# Fitting a nanobody to a DDE-type integrase

The target, a DDE-type integrase/transposase/recombinase from Actinomycetes, or possibly one domain of it: MHDDPMQREFVTPAPNELWFSDITEHWTGEGKLYLCAVKDVFSNRIVDYSIDAQMTSSLAVSALNNAVLRRRDVAGCALHTDRGSPFRSRELQRALTGHRMTGSIGRDGA

The starting nanobody: QVQLQESGGGLVQAGGSLRLSCAASGNTFNIDLMGWYRQAPGKEREFVAAILYDGNTAYADSVKGRFTISRDNAKNTVYLQMNSLKPEDTAVYYCASIDNDYWGQGTQVTVSS

The two are predicted to dock like this:
């Protein structure tokens, strides 16, 4: 069953309970850069981000680690992402577990 | 909606400096992650720098060490300090709200040799 987009239905009662992350492309004169942003659903504020020339697991892990460093107390927080390959990596899952966080992946085409 | 207005462009000799400003008005939730982009004639628009609302920054390699992005959240304004300017920096410079895809009208920067 496929329902409305996840963003329209997300409500959390406090910060650092649910974070959303996605990756966007940005041109430079030397080629593309990829920007991975982490947003807190409670406030709709960007927590932190990372930029890299490659769209790999390290891009997503860096954004997560930056966001965790900024917020510090994140145990129990879920990270919701699209199905992109940087978000499906063992490296990201390991980082989430290390921060006592969990992963949630959006449905394809959602 | 957010409105973005750039200013501070102009003509400058190579090696000189300019400071661009981007004033934001409207819904301030739309300006968490702000950036500067530039577009030279006949080229695609390219990323220059980004800044998060509390100061975390990133830069394209071609401008690192020469350009500094900053912001004044009390004035809802983002700045780009451009030092050691080169003819290759000649472009229209755009301010953008990166996470919301809002863009200003642009300000021309021309660096003469």
């Amino acid at each position: 069953m496929h329902d409305d987009p996840m963003q329209r239905e997300f409500v959390t009662p406090a910060p650092n309970e649910l974070w959303f992350s996605d990756i966007t492309e940005h041109w430079t004169g030397e080629g593309k850069l990829y920007l991975c942003a982490v947003k807190d659903v409670f406030s709709n504020r960007i927590v932190d981000y990372s930029i890299d020339a490659q769209m790999t697991s390290s891009l997503a892990v860096s954004a997560l680690n930056n966001a965790v460093l900024r917020r510090r107390d994140v145990a129990g927080c879920a990270l919701h992402t699209d199905r992109g390959s940087p978000f499906r990596s063992r490296e990201l899952q390991r980082a989430l577990t290390g921060h006592r966080m969990t992963g949630s992946i959006g449905r394809d085409g959602a | 909606q957010v409105q973005l207005q750039e200013s501070g462009g102009g003509l400058v000799q190579a090696g000189g400096s300019l400071r661009l400003s981007c004033a934001a008005s409207g819904n301030t939730f739309n300006i968490d992650l702000m950036g500067w982009y530039r577009q030279a004639p006949g080229k695609e628009r390219e990323f220059v720098a980004a800044i998060l609302y509390d100061g975390n920054t990133a830069y394209a390699d071609s401008v690192k060490g020469r350009f500094t992005i900053s912001r004044d959240n009390a004035k809802n304004t983002v700045y780009l300090q451009m030092n050691s300017l080169k003819p290759e920096d000649t472009a229209v410079y755009y301010c953008a709200s990166i996470d919301n895809d809002y863009w200003g009208q642009g300000t021309q920067v021309t660096v003469s040799s």

The site lies mostly on strands. Target L35, I46 and Y49 offer hydrophobic surface, R45, D48 and R70 supply charges, and the stretch around W27 meets the nanobody's framework. Residues are numbered sequentially, not by an antibody scheme.

Every structure and binding verdict here is a prediction from a computed model, not a measurement. Each design is made from, and compared with, the best so far, called the parent sequence.

## 1. L52V

Binder L52, in CDR2, rests against target I46, D48 and Y49. Is the nanobody a worse binder after L52V?

Result: Yes, it is predicted to bind far worse. No reliable pose emerges; valine may be too short to fill leucine's space.

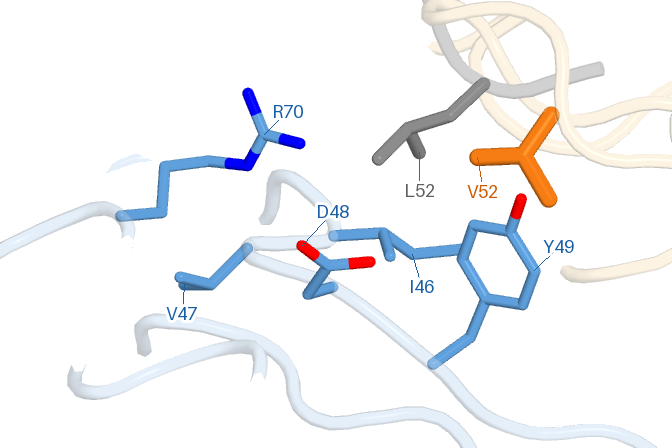
L52V, with the old side chain gray, the new one orange, and target residues including I46, D48 and Y49 blue. Dashes in these pictures mark polar contacts in a single prediction; the text goes by what most predictions agree on, which may be fewer bonds.

## 2. L52T

Threonine replaces the same leucine beside target I46, D48 and Y49. How does L52T look for binding?

Result: Poor; predicted binding deteriorates, though less sharply than with valine. The pose is again uncertain, and another short, branched residue probably lacks leucine's reach.

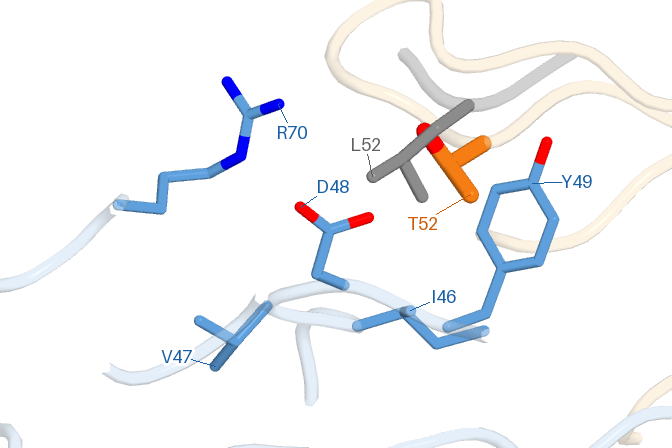
L52T beside target I46, D48 and Y49.

## 3. F29D, D54N and A58G

Binder F29 has no steady target contact, D54 forms a salt bridge with target R70, and A58 touches target Y49. Could F29D, D54N and A58G together weaken the interaction?

Result: Unlikely; they are predicted to strengthen it, and this becomes the parent sequence. N54 hydrogen-bonds to target D48 and lies against R70, while G58 keeps a backbone hydrogen bond to Y49 without alanine's packing. Removing a negative charge near D48 may help, but no substitution can be credited alone.

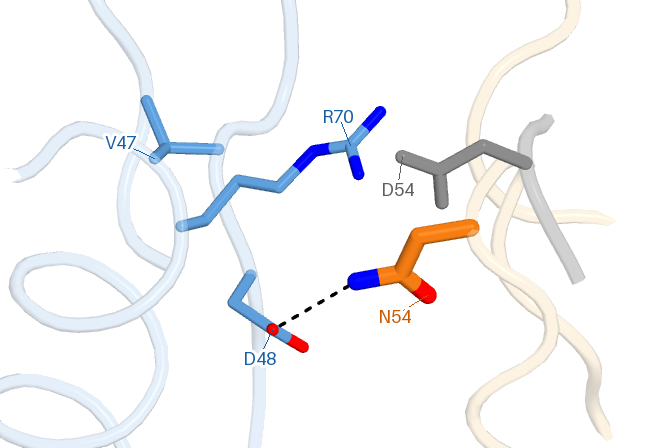
D54N with target V47, D48 and R70.

## 4. L33I

Binder L33, in CDR1, nestles against target L35, I46 and Y49. Does L33I make a worse binder than the parent sequence?

Result: Yes, modeled binding is much worse. Isoleucine retains only the I46 contact, suggesting that branching nearer the backbone keeps it from spanning this hydrophobic patch.

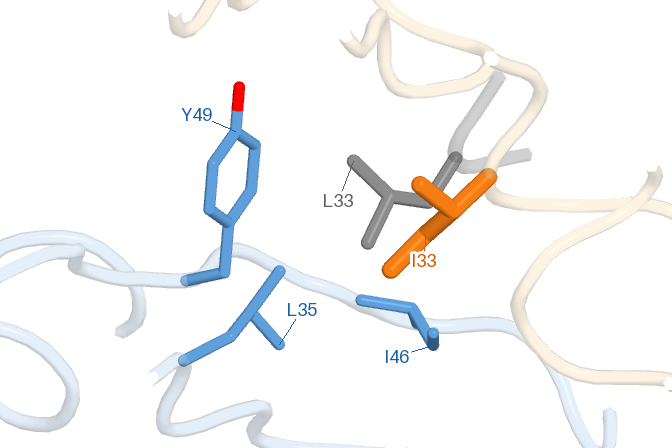
L33I with target L35, I46 and Y49.

## 5. L52F

An aromatic ring replaces the binder leucine that meets target I46, D48 and Y49. How does L52F look?

Result: Very poor; predicted binding falls steeply. No dependable pose is found. Together with valine, this suggests that the position needs leucine's shape as well as its hydrophobicity.

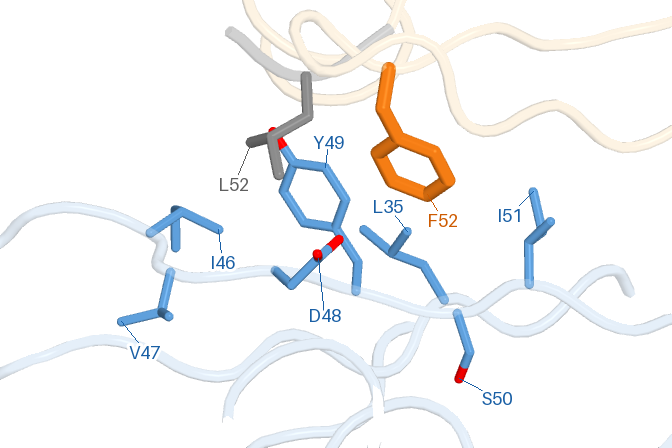
L52F with target L35 and I46 through I51.

## 6. D29F, N54S and G58A

Binder D29 lacks a steady partner, N54 contacts target D48 and R70, and G58 bonds through its backbone to target Y49. Could D29F, N54S and G58A weaken the interaction?

Result: Yes, they are predicted to weaken it greatly. S54 hydrogen-bonds to R70 but loses D48. A58 regains packing with Y49, and binder E44 and F47 gain contact with target W27 and I51, respectively. The lost D48 bond may outweigh these gains, though the substitutions cannot be separated.

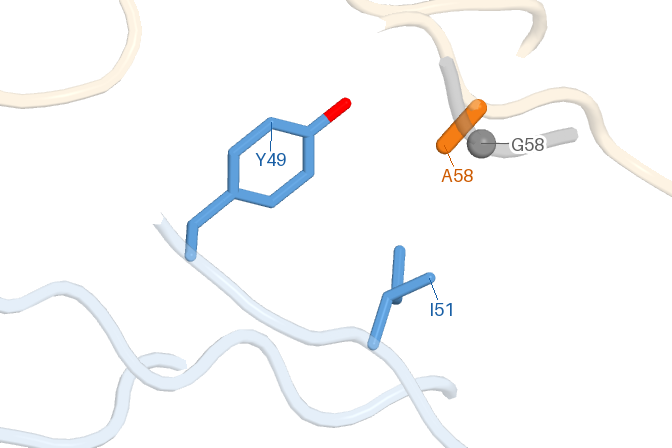
G58A with target Y49 and I51.

## 7. L52D

Aspartate now replaces binder L52 against target I46, D48 and Y49. Is binding worse after L52D?

Result: Yes, it is predicted to be far worse. The model settles on no trustworthy pose. Aspartate probably sacrifices leucine's fit while bringing negative charge close to D48.

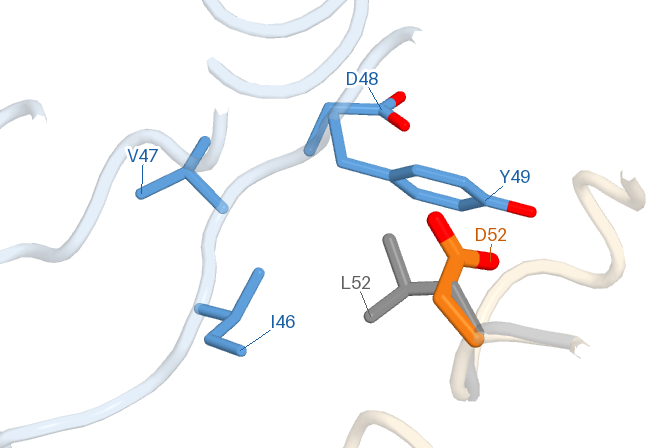
L52D laid onto the parent sequence's pose, beside target I46 through Y49.

## 8. Y53R

Binder Y53, in CDR2, leans against target R45. How does Y53R look for binding?

Result: Very poor; computed binding deteriorates sharply. Repulsion between the new arginine and R45 is plausible, although there is no reliable pose to show it.

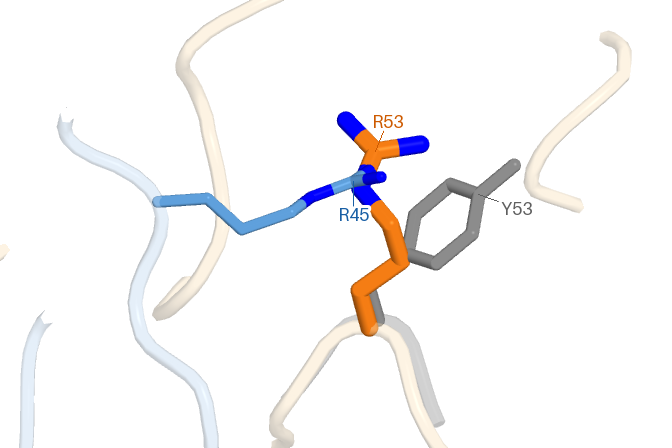
Y53R laid onto the parent sequence's pose, beside target R45.

## 9. T57P

Binder T57, in CDR2, only grazes target Y49. Could T57P weaken the interaction?

Result: Unlikely; stronger binding is predicted, and P57 joins the parent sequence. Proline also just grazes Y49, and binder L33 loses contact with target I46, so contacts do not explain the gain. Proline's ring may hold the backbone in a favorable shape.

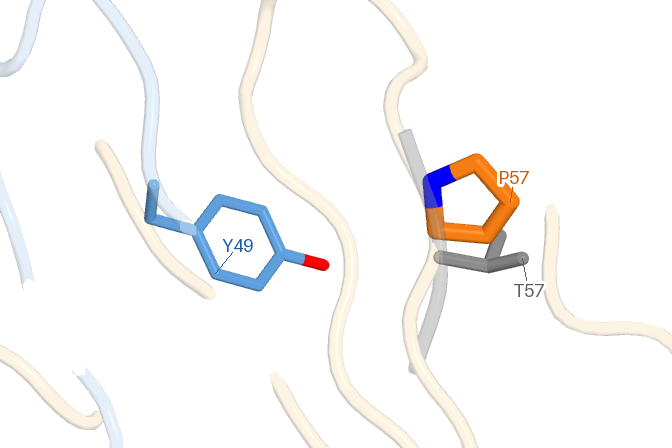
T57P beside target Y49.

## 10. D99I

Binder D99, in CDR3, sits against target I46. Is the nanobody a worse binder after D99I?

Result: Yes, it is expected to bind worse. Isoleucine still meets I46, and binder P57 gains a backbone hydrogen bond to target Y49. However, binder N54 and S62 lose hydrogen bonds to target D48 and E30, respectively, so the cost may arise elsewhere in the interface.

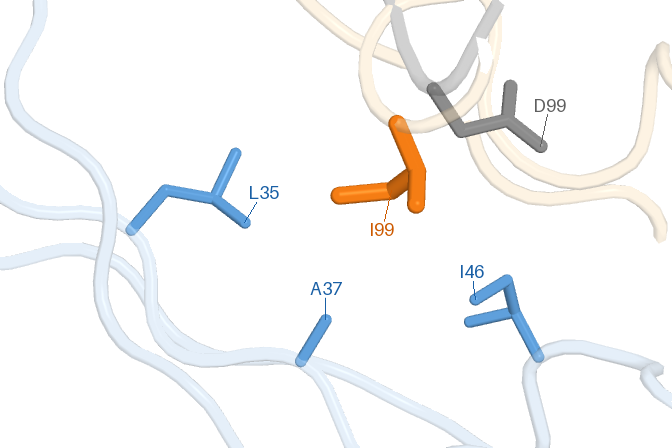
D99I with target L35, A37 and I46.

## 11. I51W

Binder I51, in CDR2, lightly brushes target Y49. How does I51W look for binding?

Result: Poor; predicted binding declines. Tryptophan finds no steady target contact. Binder N54 and N56 gain hydrogen bonds with target R70 and Y49, respectively, but N54 loses its bond to target D48. The bulky ring may shift CDR2.

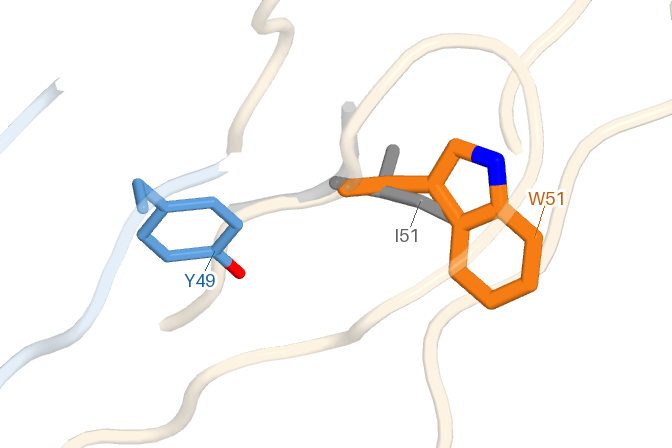
Binder I51W beside target Y49.

## 12. I98R

Binder I98, in CDR3, makes only glancing contact with target H26. Could I98R weaken the interaction?

Result: Yes, a large loss is predicted. Without a reliable pose, contacts cannot explain it. Isoleucine may support CDR3 in a way that a long, charged side chain cannot.

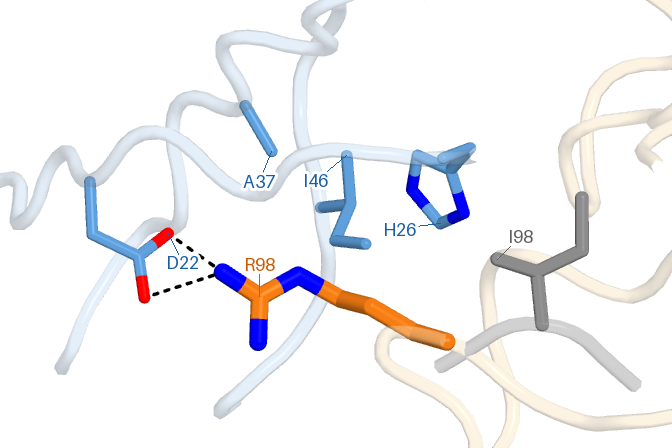
I98R with target D22, H26, A37 and I46.

## 13. D32W

Binder D32, in CDR1, lies against target R45 and I46, forming a salt bridge to the former and a hydrogen bond to the latter's backbone. Does D32W make a worse binder?

Result: Yes, modeled binding is far worse. Tryptophan keeps only packing with R45, and binder S62 loses its bond to target E30. Bulk apparently cannot replace aspartate's polar interactions.

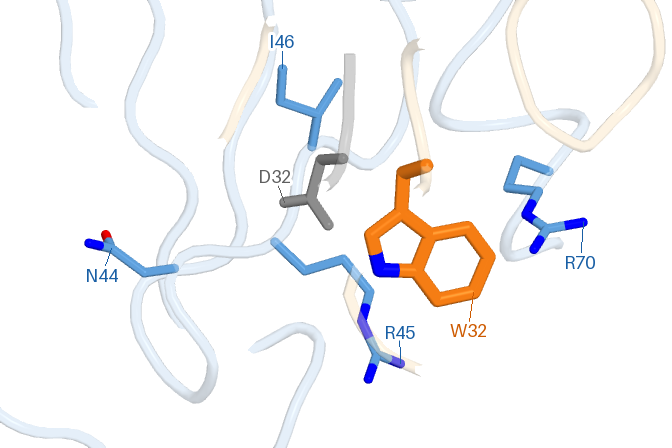
D32W with target N44, R45, I46 and R70.

## 14. Y53D

Binder Y53 rests on target R45 and hydrogen-bonds to the backbone of target I46. How does Y53D look for binding?

Result: Promising; predicted binding improves, and D53 is carried forward. It forms salt bridges with target R45 and R70. Binder D29 gains a backbone hydrogen bond to R45 and binder L33 regains target I46, while bonds to target G29 and E30 disappear. Charge complementarity would explain both this gain and the loss with Y53R.

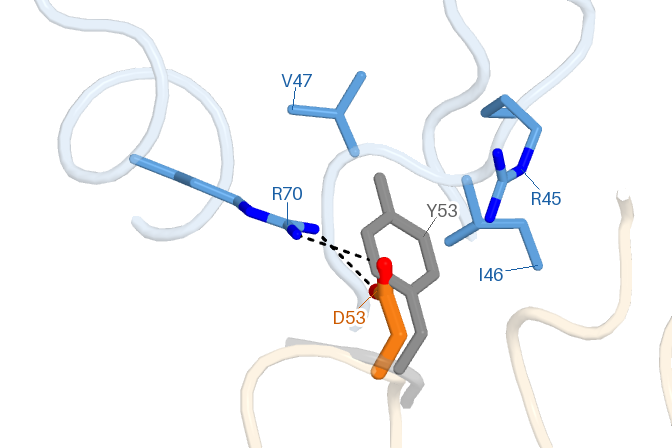
Y53D with target R45, I46, V47 and R70.

## 15. P57T

Binder P57 has only marginal contact with target Y49. Could the reversal P57T weaken the interaction?

Result: Yes, it is predicted to weaken it greatly. Threonine's contact is similarly faint. Binder D29 loses its backbone bond to target R45, while binder E46 regains a bond to target G29. Both directions of the swap favor proline, consistent with a role in backbone shape.

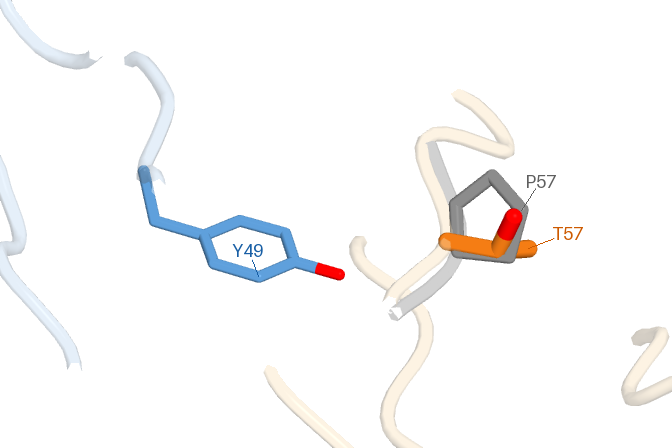
P57T beside target Y49.

## 16. D29E, I51Y and D53N

Binder D29 bonds through its backbone to target R45, binder I51 skims target Y49, and binder D53 pairs with target R45 and R70. Is binding worse after D29E, I51Y and D53N?

Result: Yes, it is predicted to be worse. E29 and Y51 keep similar contacts, but N53 loses the salt bridges and binder N54 loses its bond to target D48. New contacts with target G29 and Y49 apparently do not compensate. The missing charge is a likely cause, though it is not isolated here.

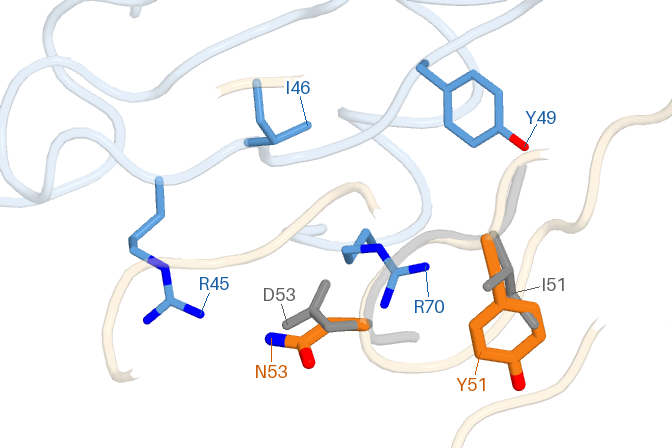
D53N and I51Y with target R45, I46, Y49 and R70.

## What this target wants

The best design carries F29D, Y53D, D54N, T57P and A58G, and is predicted to bind far better than the start.

Its sequence: QVQLQESGGGLVQAGGSLRLSCAASGNTDNIDLMGWYRQAPGKEREFVAAILDNGNPGYADSVKGRFTISRDNAKNTVYLQMNSLKPEDTAVYYCASIDNDYWGQGTQVTVSS

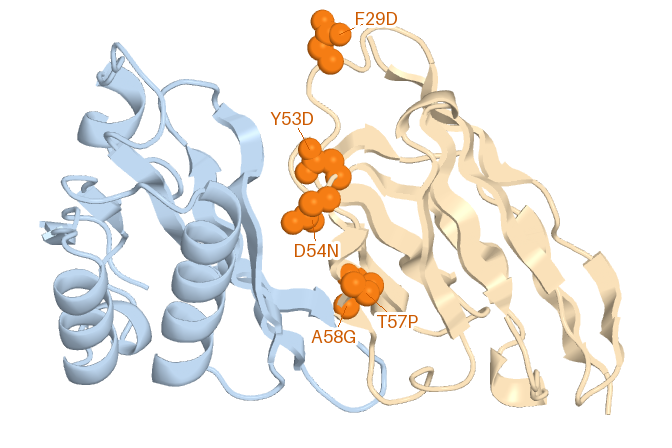
The final complex, with the target pale blue, the binder pale orange, and side chains that differ from the start as orange spheres.

The predictions favor leucines at binder positions 33 and 52, fitted against target I46 and Y49. Around them, they favor aspartate at 32 for target R45 and at 53 for target R45 and R70, plus proline at 57, probably for backbone shape.

Binder N54 and N56 hydrogen-bond to target D48, although N54 is favored only as part of a set with D29 and G58. Framework Y37, E46 and F47 hold target H26 through T28, but no design varies them.

The predictions argue against reshaping either leucine, putting positive charge at binder 53 or 98, placing tryptophan at 32 or 51, or trading D99 for isoleucine. On this modeled surface, matched shape and charge do more than added hydrophobic bulk.